# Editing a minibinder against the OmpA-like domain of porin F

The target is the OmpA-like domain of Pseudomonas aeruginosa outer membrane porin F: AVAEVVRVQLDVKFDFDKSKVKENSYADIKNLADFMKQYPSTSTTVEGHTDSVGTDAYNQKLSERRANAVRDVLVNEYGVEGGRVNAVGYGESRPVADNATAEGRAINRRVEAEVEAEA

The starting binder has 75 residues: SHERAVRITRRLAMKESKRIREIFNKVYEQHKKKGFKSDEQVMAFLNDLYEEAKKYGLPDTMSEILYKTKMELLQ

Predicted structure:
């Protein structure tokens, strides 16, 4: 029989030039953490991103800080084992919306993660 | 060209409303003594521009100026 795949996706938004995880994001991060505790063999890579304002070098560092901030919540606040969570930054190199608009830039200022498991 | 980013931002801000011009001048005066010699100094300045504009309900207008500055720097 084909096993069902269960998936949880995380998409945390950030204000311009900030890496602080906003209060309204903690529930989504907790949901991912609870999923990982339910499926203890899973791991994830938390991926940080910026909009295009600023230099590539600056935005690389900012995206890394964002990814680490979310990783720190998963590990330190919600008790996911640190070895199961990697953090990487992609700076401005992987936009998913149009940087020419304020709305698109807000969408690009994000951290993404995905975890899959067999149910 | 860190100082070029500031000059472009100034030029674009001066085309905008009186409020945007006032925001630029205020934040520029706060930063100019330290200078604009690094990416970090420029980004601190740009962030303060954005945060000040946000206080007046203009974050999107300022964000557009900052985007246009980046685009002109790439030319």
């Amino acid at each position: 029989a084909v096993a069902e795949v269960v998936r949880v996706q995380l998409d945390v938004k950030f204000d311009f030039d900030k890496s602080k995880v906003k209060e309204n994001s903690y529930a989504d991060i907790k949901n991912l953490a609870d999923f990982m505790k339910q499926y203890p063999s899973t791991s994830t890579t938390v991926e940080g991103h910026t909009d295009s304002v600023g230099t590539d070098a600056y935005n690389q560092k900012l995206s890394e800080r964002r990814a680490n901030a979310v990783r720190d919540v998963l590990v330190n606040e919600y008790g996911v084992e640190g070895g199961r969570v990697n953090a990487v930054g992609y700076g401005e190199s992987r936009p998913v919306a149009d940087n020419a608009t304020a709305e698109g830039r807000a969408i690009n200022r994000r951290v993404e993660a995905e975890v899959e498991a067999e149910a | 060209s860190h100082e070029r980013a500031v000059r472009i931002t100034r030029r674009l801000a001066m085309k905008e409303s009186k409020r945007i011009r006032e925001i630029f001048n205020k934040v520029y005066e706060q930063h100019k003594k330290k200078g604009f010699k690094s990416d970090e100094q420029v980004m601190a300045f740009l962030n303060d521009l954005y945060e000040e504009a946000k206080k007046y309900g203009l974050p999107d207008t300022m964000s557009e100026i900052l985007y246009k500055t980046k685009m002109e720097l790439l030319q």

The site consists mostly of target loops, including F16 to K18, S52 to T55, and N99 to T101, with Y58, K61, A102 and R105 on helices. The binder meets it with helices 3 and 4.

The structures here are computed, so every effect on binding is a prediction rather than a measurement. Each round edits the running best, and only improvements carry forward.

## Round 1: N47R

Problem: Binder N47, on helix 3, rests against target D17. Could N47R give the binder a tighter predicted hold?

Solution: Yes, a far tighter one. Arginine keeps the packing and forms a salt bridge with D17, which probably outweighs repulsion from nearby target K18. N47R carries forward.

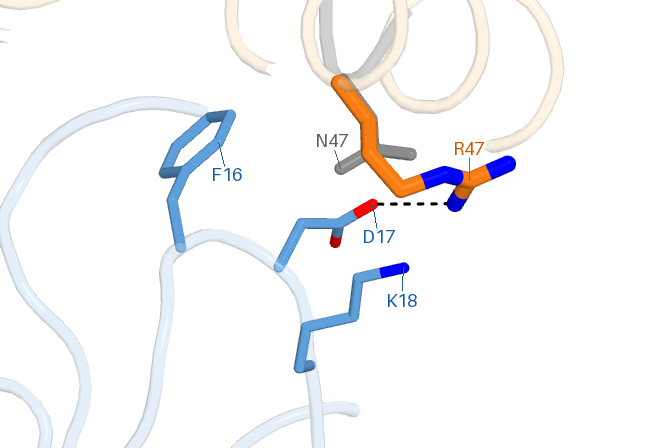
N47R beside target F16, D17 and K18, with the old side chain gray, the new one orange and target residues blue. Here and below, any dashes link polar atoms that lie close in one sampled model; some don't hold up in repeat predictions, and the text doesn't count them.

## Round 2: S63Q

Problem: Binder S63, on helix 4, hydrogen-bonds to target R105 through both backbone and side chain. Would S63Q be expected to bind less well than the running best?

Solution: Yes, far less well. Glutamine reaches target F16 and still bonds to R105, but the backbone bond disappears. The longer side chain may shift how the helix sits.

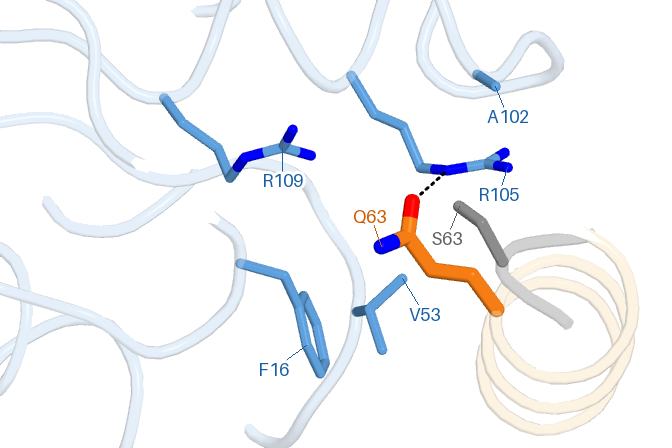
S63Q with target F16, R105 and R109.

## Round 3: D60K

Problem: Binder D60, on helix 4, lies against target A102. Does D60K cost any predicted binding?

Solution: Yes, a great deal. The binder adopts a different pose, with lysine meeting target Q9, E112 and E114 and pairing with target E47. A positive charge here may favor that acidic patch over the original site.

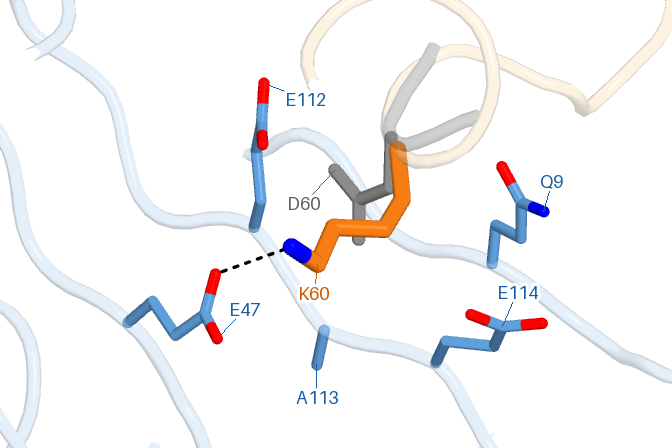
D60K near target Q9, E47, E112 and E114, with the old binder laid onto the new pose.

## Round 4: D39L

Problem: Binder D39, on helix 3, hydrogen-bonds to target T55 and touches both T55 and Y58. How should D39L rank against the running best in predicted binding?

Solution: Far below it. No reliable pose emerges. Leucine's side chain cannot hydrogen-bond, which suggests that the polar link to T55 helps position the binder.

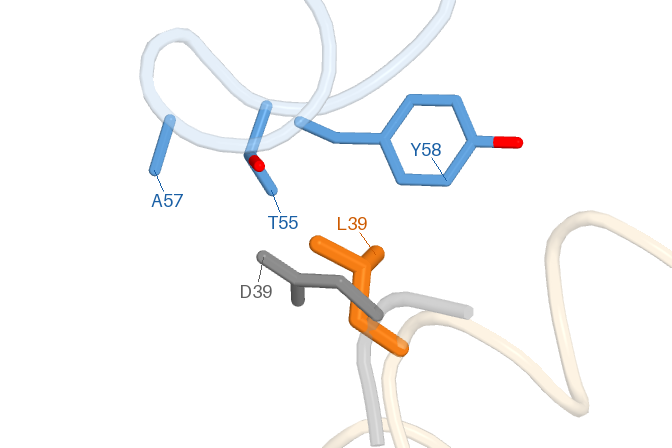
D39L with target T55, A57 and Y58.

## Round 5: E40W

Problem: Binder E40, on helix 3, forms a salt bridge with target K61. Could E40W tighten the modelled hold?

Solution: No, the hold loosens. Tryptophan lies against target Y58 and R65, but this packing apparently fails to make up for the lost charge pair.

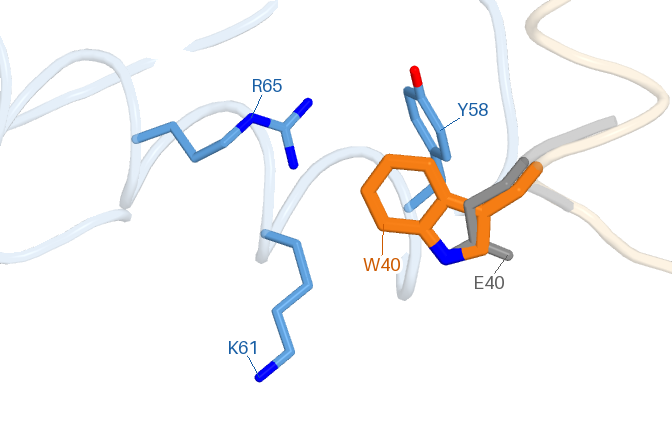
E40W with target Y58, K61 and R65.

## Round 6: S63D

Problem: Binder S63 offers target R105 a neutral hydroxyl. Would the negatively charged S63D variant be predicted to bind less well?

Solution: Yes, much less well. Aspartate forms salt bridges with target R105 and R109, but sits near target D51, and binder E40 loses its own bridge. Repulsion from D51 and disturbed contacts elsewhere may outweigh the gains.

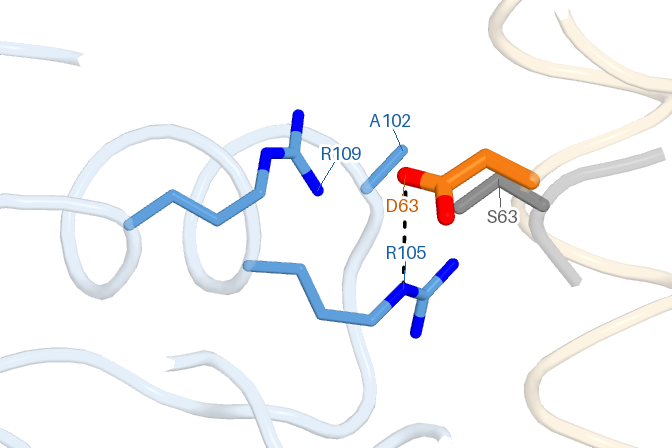
S63D with target A102, R105 and R109.

## Round 7: D60F

Problem: D60F puts an aromatic ring where binder D60 touches target A102. Does it cost anything in computed binding?

Solution: No, binding stays about the same. Phenylalanine also rests on A102, so this contact seems not to need an acid. The running best keeps D60.

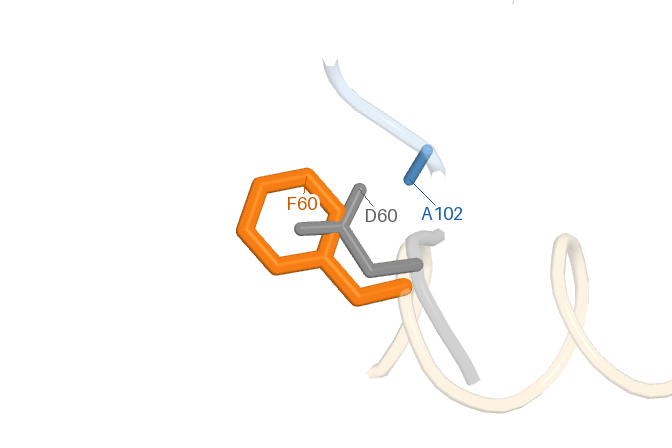
D60F with target A102.

## Round 8: S63E

Problem: S63E replaces the binder serine bonded to target R105 with a long acidic side chain. Where should its predicted binding rank?

Solution: Below the running best. Glutamate touches target F16 and pairs with R105 and R109, but approaches target D51 and loses the backbone bond. The salt bridges probably offset only part of those costs.

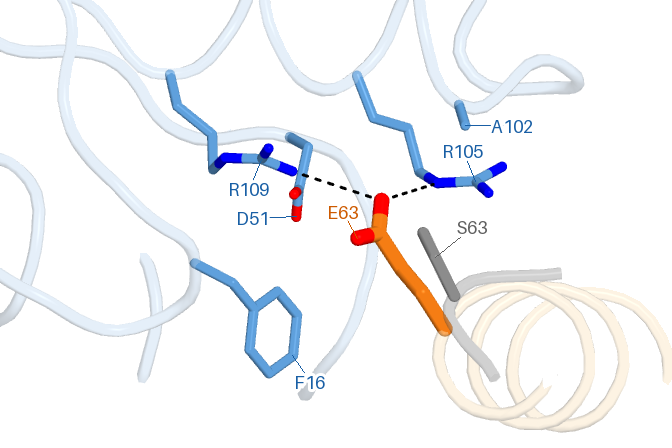
S63E with target F16, D51, R105 and R109.

## Round 9: Y67T

Problem: Binder Y67, on helix 4, lies across target N99, A100 and R105. Could Y67T give a tighter predicted hold?

Solution: No, a far looser one, and the binder's placement becomes uncertain. Threonine is probably too short to cover the surface that the ring spans.

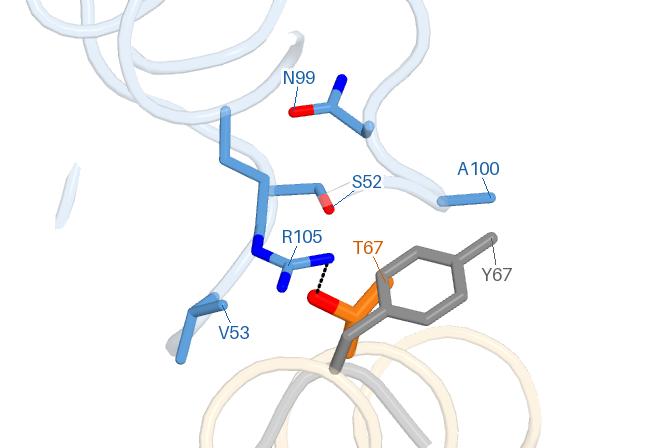
Y67T with target N99, A100 and R105.

## Round 10: E64N

Problem: Binder E64, on helix 4, forms a salt bridge with target R105 and a hydrogen bond with the backbone of target A102. Would E64N be expected to bind less well?

Solution: No, it is predicted to bind better. Asparagine trades those contacts for a hydrogen bond to R105. A compact amide may fit more comfortably, though the contacts alone do not explain the gain. E64N joins N47R in the running best.

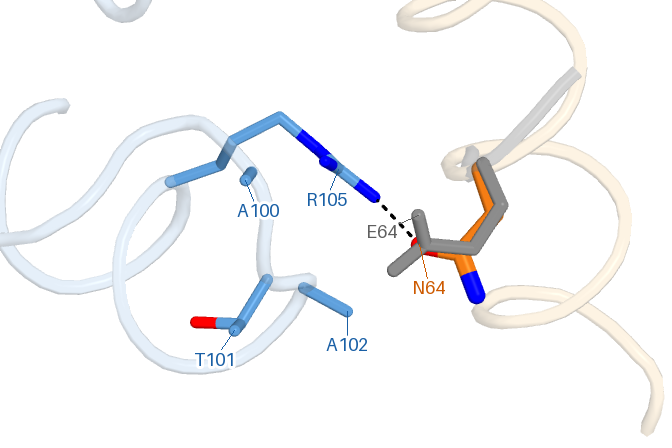
E64N with target A102 and R105.

## Round 11: D39Y

Problem: Binder D39 bonds to target T55 and leans on target Y58. Does D39Y sacrifice any predicted binding?

Solution: Yes, the loss is large. Tyrosine touches Y58 but gives up T55. As with leucine, the likely lesson is that a larger nonpolar surface cannot replace aspartate's hydrogen bond.

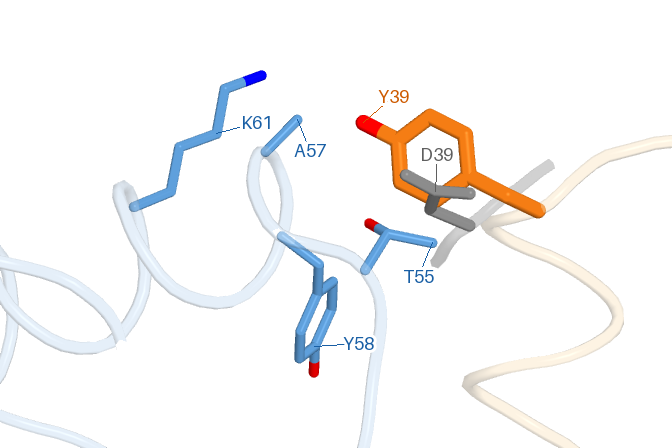
D39Y with target T55, Y58 and K61.

## Round 12: N64W

Problem: Binder N64 now hydrogen-bonds to target R105. How should N64W rank against the running best in modelled binding?

Solution: Far below it. There is no dependable pose from which to read contacts. The bulky indole may crowd this part of the site while removing the amide's bond.

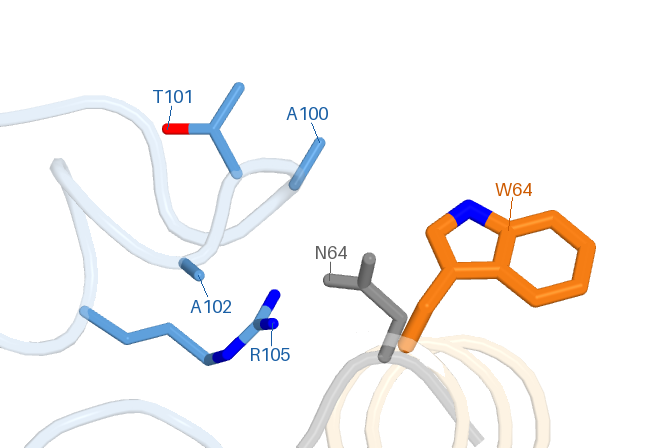
N64W with target A100, T101, A102 and R105.

## Round 13: S63Y

Problem: Binder S63 bonds to target R105, and tyrosine also carries a hydroxyl. Could S63Y strengthen the predicted hold?

Solution: No, it weakens greatly, and the binder cannot be placed with confidence. The ring probably holds the hydroxyl too far out to stand in for serine's.

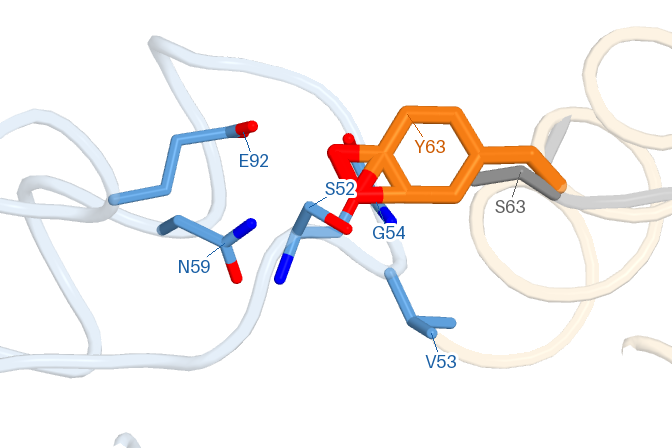
S63Y near target S52, V53, G54, N59 and E92, with the old binder laid onto the new pose.

## Round 14: E40L

Problem: In the running best, binder E40 touches target Y58 and pairs with target K61. Would E40L be predicted to bind less well?

Solution: Yes, less well. Leucine keeps the Y58 contact but cannot form the salt bridge. Tryptophan loses the same bridge, so the charge appears to matter here.

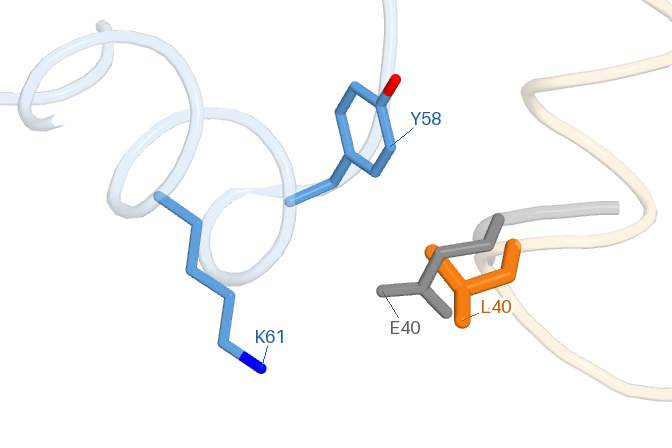
E40L with target Y58 and K61.

## Round 15: S63W

Problem: S63W puts a broad indole where binder S63 bonds to target R105. Does it cost any computed binding?

Solution: Yes, a lot, and no trustworthy pose results. Every replacement tried here is larger than serine and fares worse, which suggests limited room beside R105.

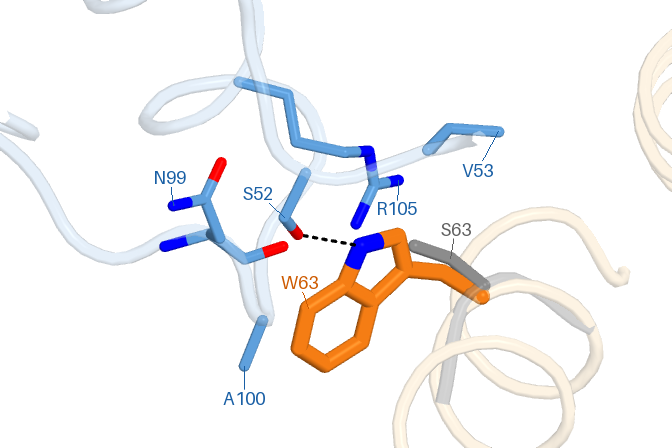
S63W near target V53, N99, A100 and R105, with the old binder laid onto the new pose.

## Round 16: Y67I

Problem: Y67I substitutes a branched hydrophobic side chain for the binder ring covering target N99, A100 and R105. Where should its predicted binding rank?

Solution: Far below the running best. Isoleucine contacts target S52 and V53 instead, while binder D39 loses its hydrogen bond and binder S63 its backbone bond. Tyrosine's reach may help seat both helices.

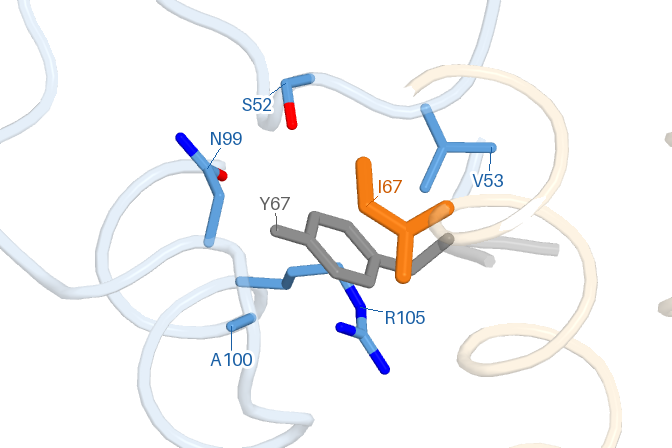
Y67I with target S52, V53, N99, A100 and R105.

## Round 17: M43W

Problem: Binder M43, on helix 3, nestles among target F16, G54 and Y58. Could M43W give a tighter modelled hold?

Solution: No, a looser one. Tryptophan keeps those neighbors, adds target D17 and V53, and hydrogen-bonds to Y58. However, binder D39 loses touch with target T55 and Y58, so the added bulk plausibly displaces a more useful contact.

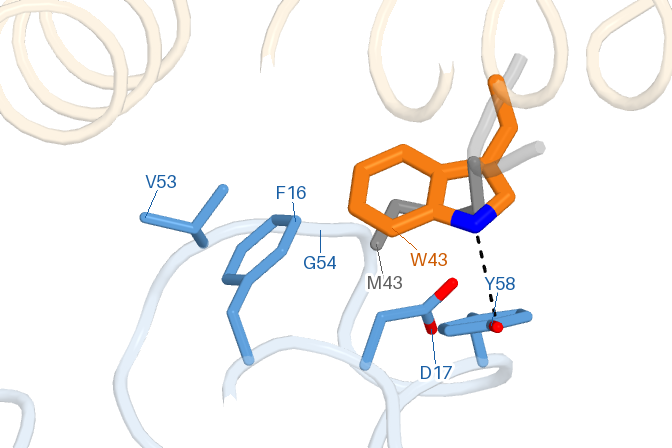
M43W with target F16, D17, V53, G54 and Y58.

## Round 18: E51D

Problem: Binder E51, on helix 3, only grazes target K18. Would E51D be expected to bind less well than the running best?

Solution: No, predicted binding improves. Aspartate forms a salt bridge with K18, and binder K54 gains one with target D15. The shorter side chain seems to place the same charge more usefully. E51D is kept.

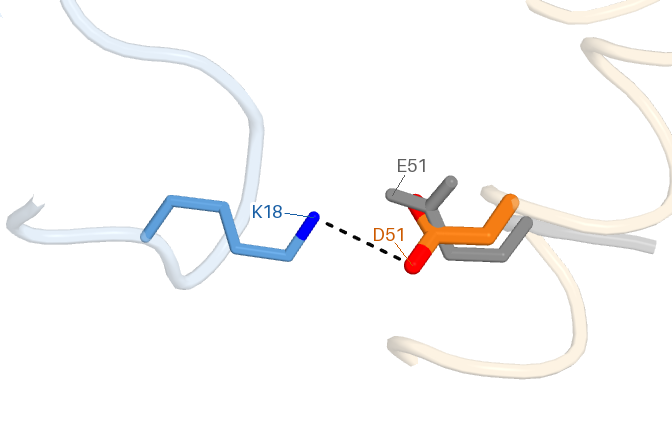
E51D with target K18.

## The overall best: N47R+E64N+E51D

This design is predicted to bind far better than the start, with a confidently modelled interface: SHERAVRITRRLAMKESKRIREIFNKVYEQHKKKGFKSDEQVMAFLRDLYDEAKKYGLPDTMSNILYKTKMELLQ

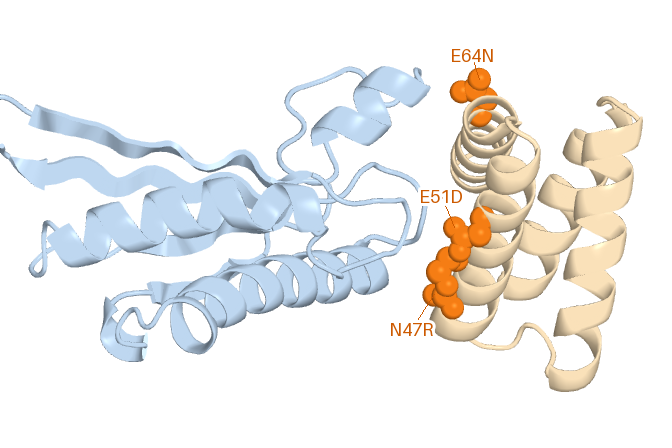
The whole final complex, with the target pale blue, the binder pale orange and the side chains of N47R+E64N+E51D as orange spheres.

## What this target wants from a binder

On helix 3, the predictions favor well-placed complementary charges: binder R47 opposite target D17, binder D51 opposite target K18, and binder E40 opposite target K61. They also favor aspartate at binder position 39 for its bond to target T55, and flexible methionine over tryptophan at 43.

On helix 4, they favor a close fit around target R105, with the binder supplying a small serine at 63, a compact amide at 64 and a tyrosine ring at 67. Binder position 60 accepts aspartate or phenylalanine.

Binder L46, Y50 and L66 gather around target F16, binder K54 pairs with target D15, and binder K70 engages target E92 and the backbone of S52 and G54. These positions are not varied, so their preferences remain untested.

The predictions argue against lysine at binder position 60, larger residues at 63, tryptophan at 43 or 64, smaller nonaromatic residues at 67, and hydrophobic replacements for the acids at 39 and 40. An added contact may not help if it unseats those already in place.